# Mutations in a nanobody designed against V-type ATP synthase subunit F

Target, bacterial V-type ATP synthase subunit F: MYKAAVIGDTASVSGFAALGLSVFCETESGRISKLINRLAANDFAVIYITEPAAVLVEDTIKKYRSSKLPAIVLIPAIDGNTGNGMRALHEAVEKAVGSDILNQKGA

Starting nanobody (both chains numbered sequentially): EVQLVESGGGLVQPGRSLTLSCAASGFNLEKTLFGWYRQAPGKQRELVAAIQWTGSSYIDSVRGRFTISRDNAKNSIYLQMNSLRPEDTALYYCARYELRTGTIYRRAYWGQGTQVTVSS

Predicted complex (target, then binder):
């Protein structure tokens, strides 16, 4: 079983535990940056991060752009009003979990 | 044409509150990623908060004091700034982030800014 994490606001990420992901509800830039570095040092193959969280830690994400692991994959935050956003996020994560993680690090 | 117009700035005393507004036109807010950034005199611009749908994130120095929000009916993004400090003095800009393939967003549009000055 590969190790995968998701980082972001609680509403967007809390449901991913059912898919076997390690869930981290962090929305503050320093905490997110430290978390990414910690996960990279602990054999995580993929880190999903919501777009609002990712934009605040761009420099940290760039640090891993050339690394084989972890793959850092941006996902949209959910639309809290419909549930369609959660389903779309779950589908995207399920596809990414089932796909070749190294292709996300290409170039 | 896409436009972002910031307003709501002013001169306030330390400890007071302000609400900044960013009126967007020429596009739908729906799943667009927005941010507020600021530039103090002699400093580089910094992104202080970002929002997509209801998901929001902040830099550490505004934690618990600033809240970013959106109102889709008014096509507007807001920054509620509480417990203002002199170091919050800056020109504040609203930005719309353009999606890039993969991992990094870039800003595509921003307004002219609204000045916030916190002093006694």

All structures, and all gains, losses and unchanged outcomes, were computed rather than measured.

Round 1. The nanobody mutations Gly55→His and Tyr105→His were predicted to diminish binding greatly. Gly55, in CDR2, had grazed target Asp9, Pro52 and Ala77, while Tyr105, in CDR3, had rested against target Glu51 and Leu74. The variant could not be placed reliably, and neither mutation could be blamed alone. The starting design remained the current lead.

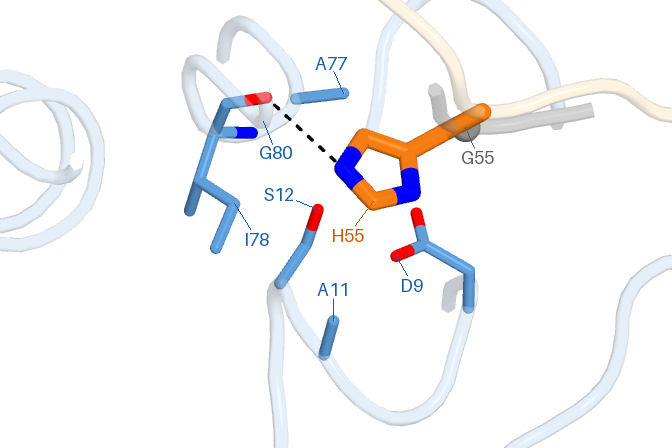
Gly55→His near target Asp9, Ala77 and Ile78, with the old residue in gray, the new side chain in orange and target residues in blue. Here and below, any dashes link polar atoms that lie close in one sampled model; the description keeps to bonds found in a majority of the models.

Round 2. Gln52→Ala was expected to reduce affinity sharply. This CDR2 glutamine had hydrogen-bonded to target Glu51 and the Ala77 backbone while lying against Pro52 and Pro76. Alanine has neither the reach nor the amide for these interactions, which probably explained why no dependable complex emerged.

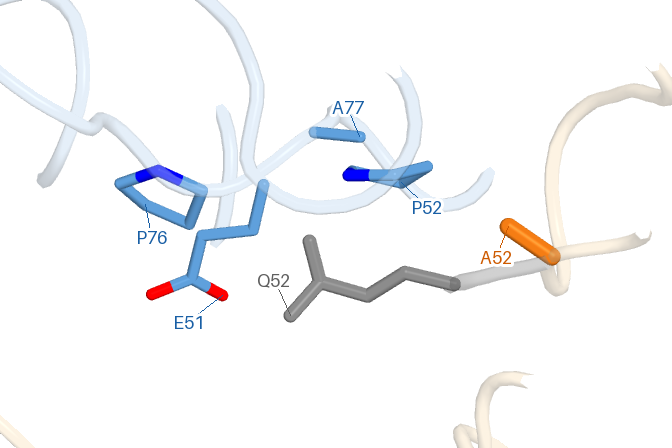
Gln52→Ala with target Glu51, Pro52, Pro76 and Ala77.

Round 3. For Ala50→Arg with Thr103→Val, the predicted effect was strongly negative. Ala50 in CDR2 had sat against target Pro52, whereas Thr103 in CDR3 had no persistent contact. A long, charged arginine may have crowded the proline, but the mutations were not separated and the variant's position was uncertain.

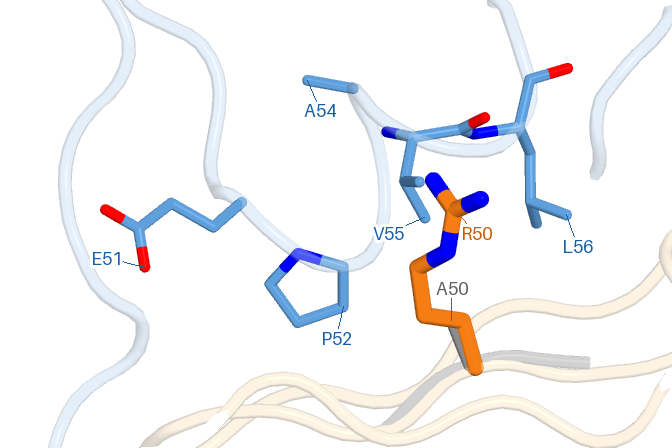
Ala50→Arg, overlaid on the earlier design's pose, near target Glu51, Pro52 and Val55.

Round 4. Gly55→Asn and Ile59→Gln, both in CDR2, were together expected to hurt. Both original residues had touched the target only lightly. Asn55 hydrogen-bonded to target Asp9 and the Ile78 backbone, and Gln59 to target Ser29. However, nanobody Ala50 lost contact with target Pro52, as did nanobody Ile104 with target Ile61. The new bonds, which must compete with water, may not have repaid the lost nonpolar packing.

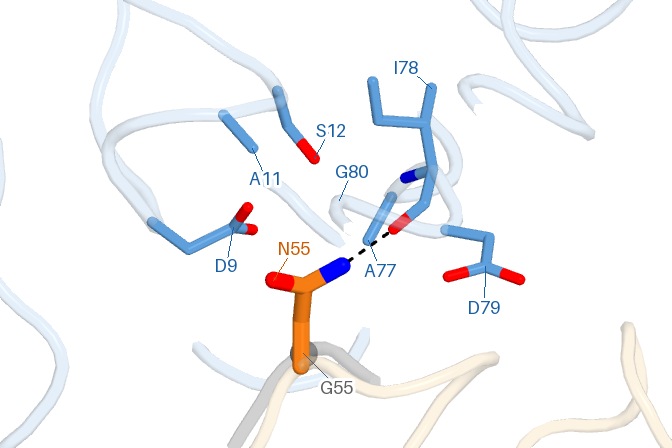
Gly55→Asn beside target Asp9, Ala77 and Ile78.

Round 5. Combining Gly55→Tyr with Tyr105→Val was predicted to diminish binding severely. This put a large ring where glycine had skimmed the target and removed the ring that had met target Glu51 and Leu74. Either change could have been responsible, and there was no trustworthy arrangement to inspect.

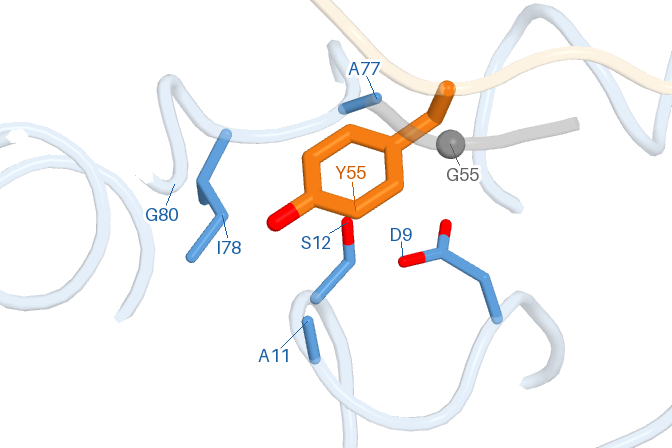
Gly55→Tyr with target Asp9, Ser12, Ala77 and Ile78.

Round 6. Ser57→Ala in CDR2 was expected to enhance affinity. Serine had contacted target Thr27 and Leu56 and hydrogen-bonded to the Ala53 backbone. Alanine gave up that bond and nestled against target Thr27, Pro52 and Ala53, suggesting that a methyl group suited this largely nonpolar patch better than a hydroxyl. The variant became the current lead.

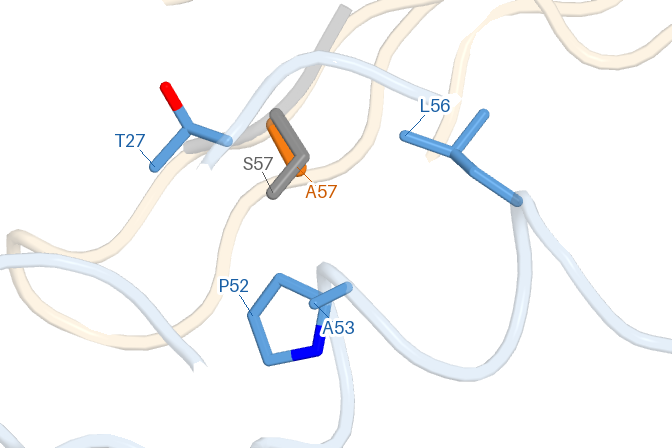
Ser57→Ala among target Thr27, Pro52, Ala53 and Leu56.

Round 7. The CDR2 pair Trp53→Gly and Ser56→Thr was predicted to boost binding. Tryptophan had leaned on target Ile78 and Asp79, whereas glycine only brushed Ala77. Thr56, like the serine before it, made marginal contact with target Thr27 and Pro52, and nanobody Ala57 lost its packing against target Ala53. These contacts did not explain the gain. Both mutations were carried into the current lead.

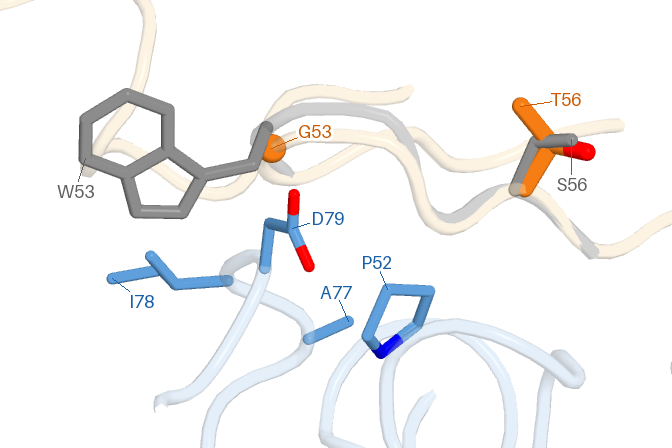
Trp53→Gly and Ser56→Thr with target Pro52, Ala77, Ile78 and Asp79.

Round 8. Leu33→Asp with Leu99→Trp was expected to hurt badly. Leu33 in CDR1 had covered target Glu51, Pro52 and Val55, and Leu99 in CDR3 had also met Glu51. No reliable binding mode was found. Aspartate would bring a negative charge to a nonpolar patch beside a glutamate, a plausible penalty, although the bulky tryptophan may also have contributed.

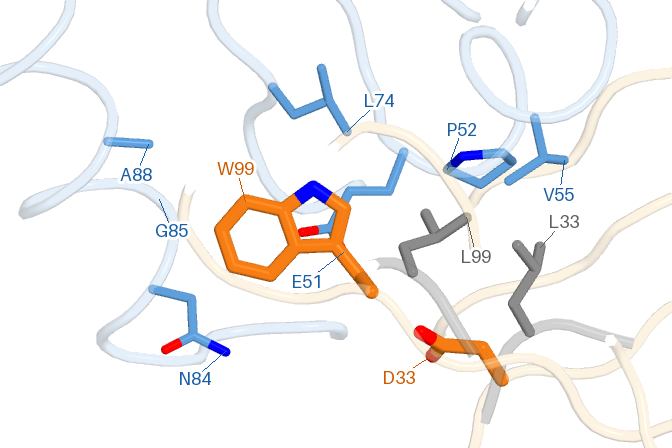
Leu33→Asp and Leu99→Trp with target Glu51, Pro52, Val55 and Leu74.

Round 9. Gly55→Trp and Ala57→Thr had a large negative predicted effect. Gly55 had lain close to target Asp9, Pro52 and Ala77, and Ala57 in the current lead fitted against target Thr27, Pro52 and Leu56. Both mutations added volume, so crowding was a possible cause, but the variant's placement was too uncertain to confirm it.

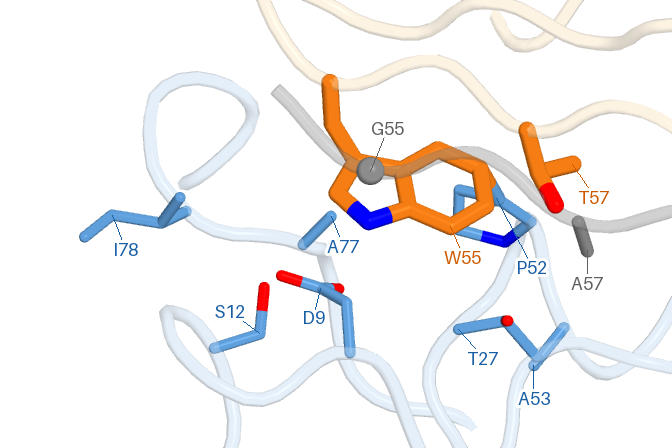
Gly55→Trp and Ala57→Thr near target Asp9, Thr27, Pro52 and Ala77.

Round 10. Together, Gln52→Leu and Ile59→Val were expected to reduce affinity substantially. Leu52 still touched target Glu51 and Pro52, but lost the Pro76 contact and the hydrogen bonds to Glu51 and the Ala77 backbone. Val59, like isoleucine, only skimmed target Ser29 and Leu56. Contacts gained by nanobody Ala57 and Asp60 did not compensate. In view of round 2, loss of the glutamine amide was the likelier cause.

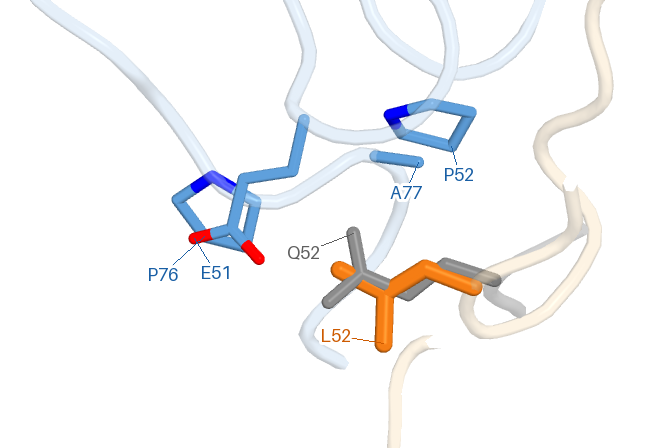
Gln52→Leu beside target Glu51, Pro52, Pro76 and Ala77.

Round 11. Ile104→Leu in CDR3 was predicted to leave binding about the same. Isoleucine had contacted target Ala54, Glu58 and Ile61, while leucine kept Ile61 and exchanged the others for Leu74. One aliphatic side chain apparently served as well as the other, and the current lead retained Ile104.

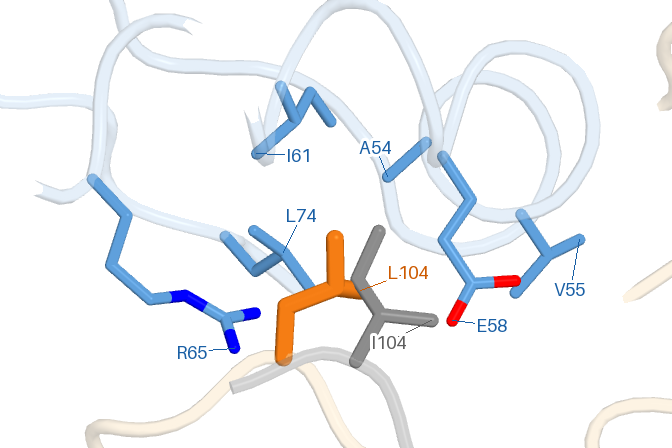
Ile104→Leu with target Ala54, Glu58, Ile61 and Leu74.

Round 12. Ala57→Asn with Ile104→Phe was predicted to diminish binding markedly. Asn57 hydrogen-bonded to the target Glu28 backbone and met Ala53 in place of Pro52. Phe104 reached target Leu74 but left the helix residues Ala54, Glu58 and Ile61. Elsewhere, nanobody Thr54 gained backbone bonding to target Ile78, and nanobody Glu30 approached the similarly charged target Asp79. Lost packing and charge repulsion may have outweighed the added bonds.

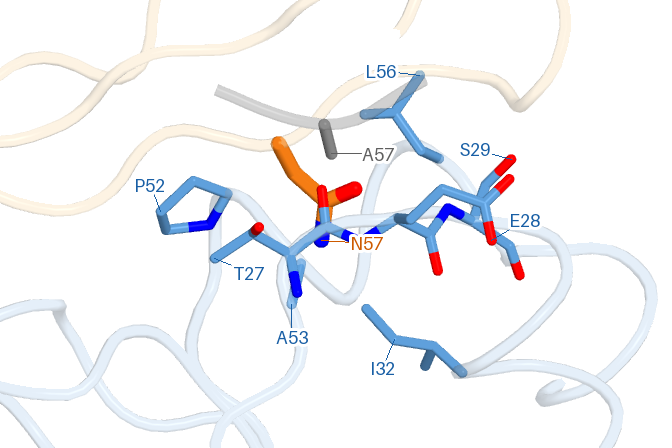
Ala57→Asn among target Thr27, Glu28, Pro52, Ala53 and Leu56.

Round 13. On its own, Gly55→Leu was expected to hurt severely. The glancing approach of glycine to target Asp9, Pro52 and Ala77 gave way to a complex that could not be modelled reliably. This round isolated position 55, suggesting that it either had little room or needed a backbone conformation favored by glycine. Both readings fitted the milder loss in round 4, since asparagine is fairly compact and tolerates such conformations.

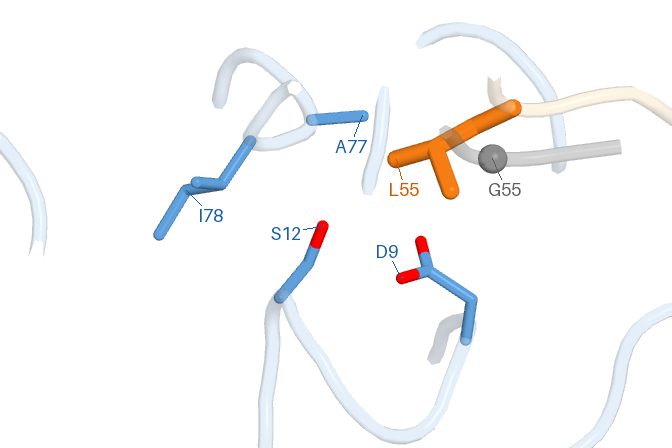
Gly55→Leu near target Asp9, Ser12, Ala77 and Ile78.

Round 14. With Gly55→Arg and Thr56→Val, the predicted effect was strongly negative. Both positions had made only faint contact, Thr56 with target Thr27 and Pro52. Arginine could in principle have paired with target Asp9, yet no credible complex formed. The result was consistent with a need for glycine at 55, although the valine was not tested separately.

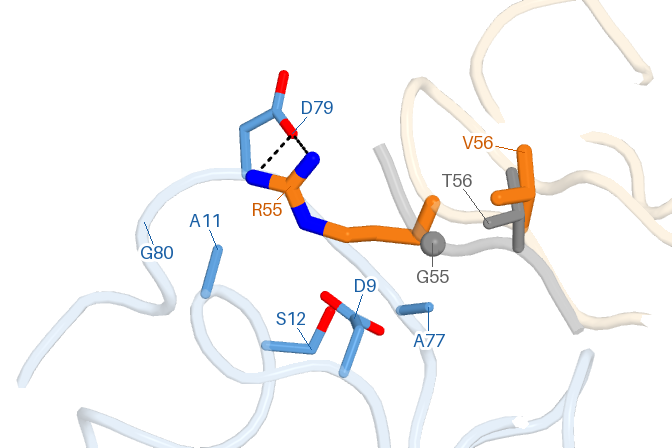
Gly55→Arg and Thr56→Val with target Asp9, Ala77 and Asp79.

Round 15. Thr56→Lys was expected to have little effect on affinity. Threonine had grazed target Thr27 and Pro52, and lysine merely grazed Asp9 and Thr27, forming no salt bridge. The side chain probably pointed largely toward solvent, where extra length and charge mattered little. Thr56 stayed in the current lead.

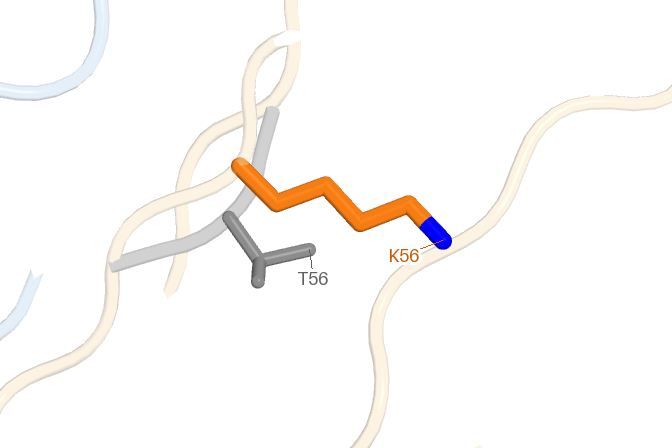
Thr56→Lys, with no target residue near enough to be drawn.

Round 16. Gln52→Leu combined with Ala57→Ile was predicted to diminish binding greatly. Leucine could not reproduce the hydrogen bonds to target Glu51 and Ala77, and isoleucine brought a branched side chain to the spot where alanine had met target Thr27, Pro52 and Leu56. Both may have contributed, but the variant had no well-defined position on the target.

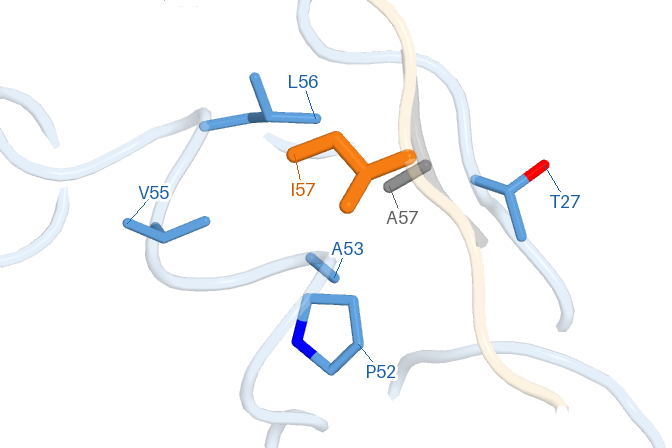
Ala57→Ile, overlaid on the earlier design's pose, near target Thr27, Pro52 and Leu56.

Round 17. The CDR3 mutations Tyr97→Ile and Arg106→Lys were expected to help. Ile97 preserved the contact with target Val55 using a smaller, aliphatic side chain. Arg106 had only brushed that valine, whereas Lys106 formed a salt bridge with target Glu58. In CDR2, Gln52 gained packing against target Ala77, and Thr54 gained backbone hydrogen bonding to target Ile78. The salt bridge was a plausible contributor, though neither mutation was tested alone. Both entered the current lead.

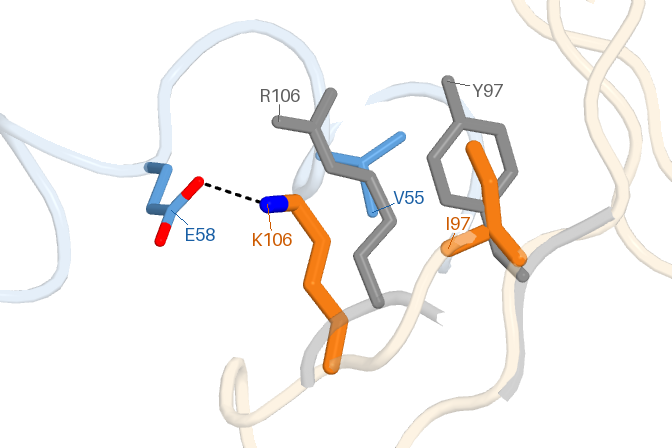
Tyr97→Ile and Arg106→Lys with target Val55 and Glu58, the earlier nanobody overlaid on the new pose.

Round 18. Leu33→Tyr with Ile59→Thr was expected to reduce affinity steeply. Tyr33 hydrogen-bonded to target Glu51 but gave up leucine's contacts with Pro52 and Val55. Ile59 had by now settled against target Ser29 and Leu56, which threonine scarcely reached. CDR3 also loosened: Leu99 and Gly102 lost their interactions with target Leu74, and Ile104 its contact with target Val55. The added polar bond apparently could not replace this much nonpolar packing.

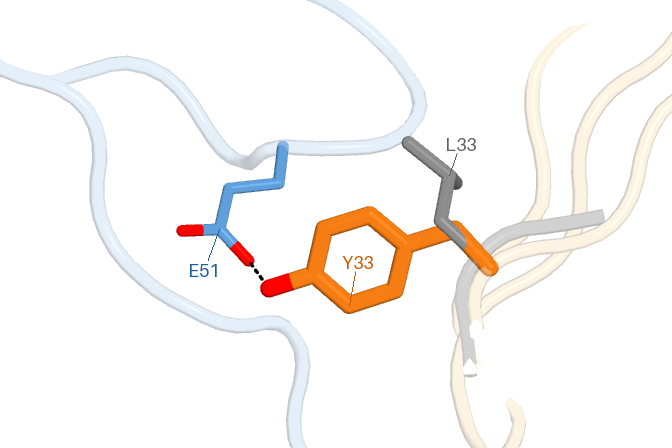
Leu33→Tyr beside target Glu51, the earlier nanobody overlaid on the new pose.

The best design was that of round 17, carrying Trp53→Gly, Ser56→Thr, Ser57→Ala, Tyr97→Ile and Arg106→Lys. It was predicted to bind far better than the starting nanobody, and its interface was modelled with confidence.

Final sequence: EVQLVESGGGLVQPGRSLTLSCAASGFNLEKTLFGWYRQAPGKQRELVAAIQGTGTAYIDSVRGRFTISRDNAKNSIYLQMNSLRPEDTALYYCARIELRTGTIYKRAYWGQGTQVTVSS

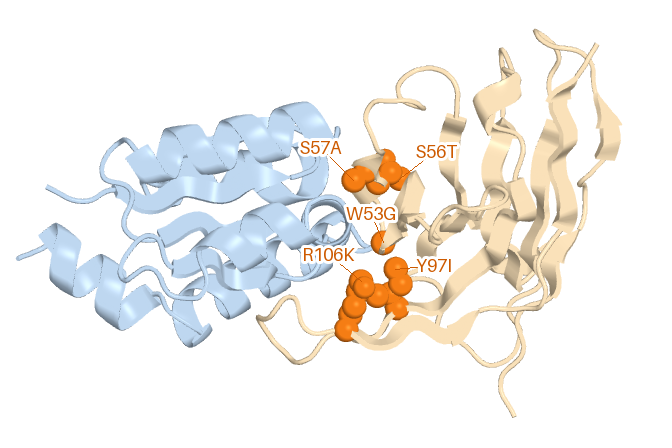
The final complex, with the target in pale blue, the nanobody in pale orange and side chains that differ from the start as orange spheres.

Overall, the predictions favored a binder that covered target Pro52, Val55 and Leu56 with aliphatic side chains, supplied here by Leu33, Leu47, Ala50, Ala57, Ile59, Ile97 and Leu99. Nanobody Ile104 extended this surface toward target Ile61 and Leu74, and leucine did about as well there. The best-supported polar requirement was glutamine at nanobody position 52, bonding to target Glu51 and the Ala77 backbone. The final interface also joined the backbones of nanobody Tyr58 to target Thr27 and Ser29, Thr54 to target Ile78, and Gly102 to target Leu74, and paired Lys106 with target Glu58.

In CDR2, the predictions favored small residues, notably glycine at 55 and alanine at 57, while position 56 accepted threonine or lysine. They argued against replacing Gly55 or Gln52. On the weaker evidence of paired mutations, they also disfavored larger side chains at 50 and 57, charged or aromatic ones at 33, and new hydrogen bonds obtained at the expense of nonpolar packing.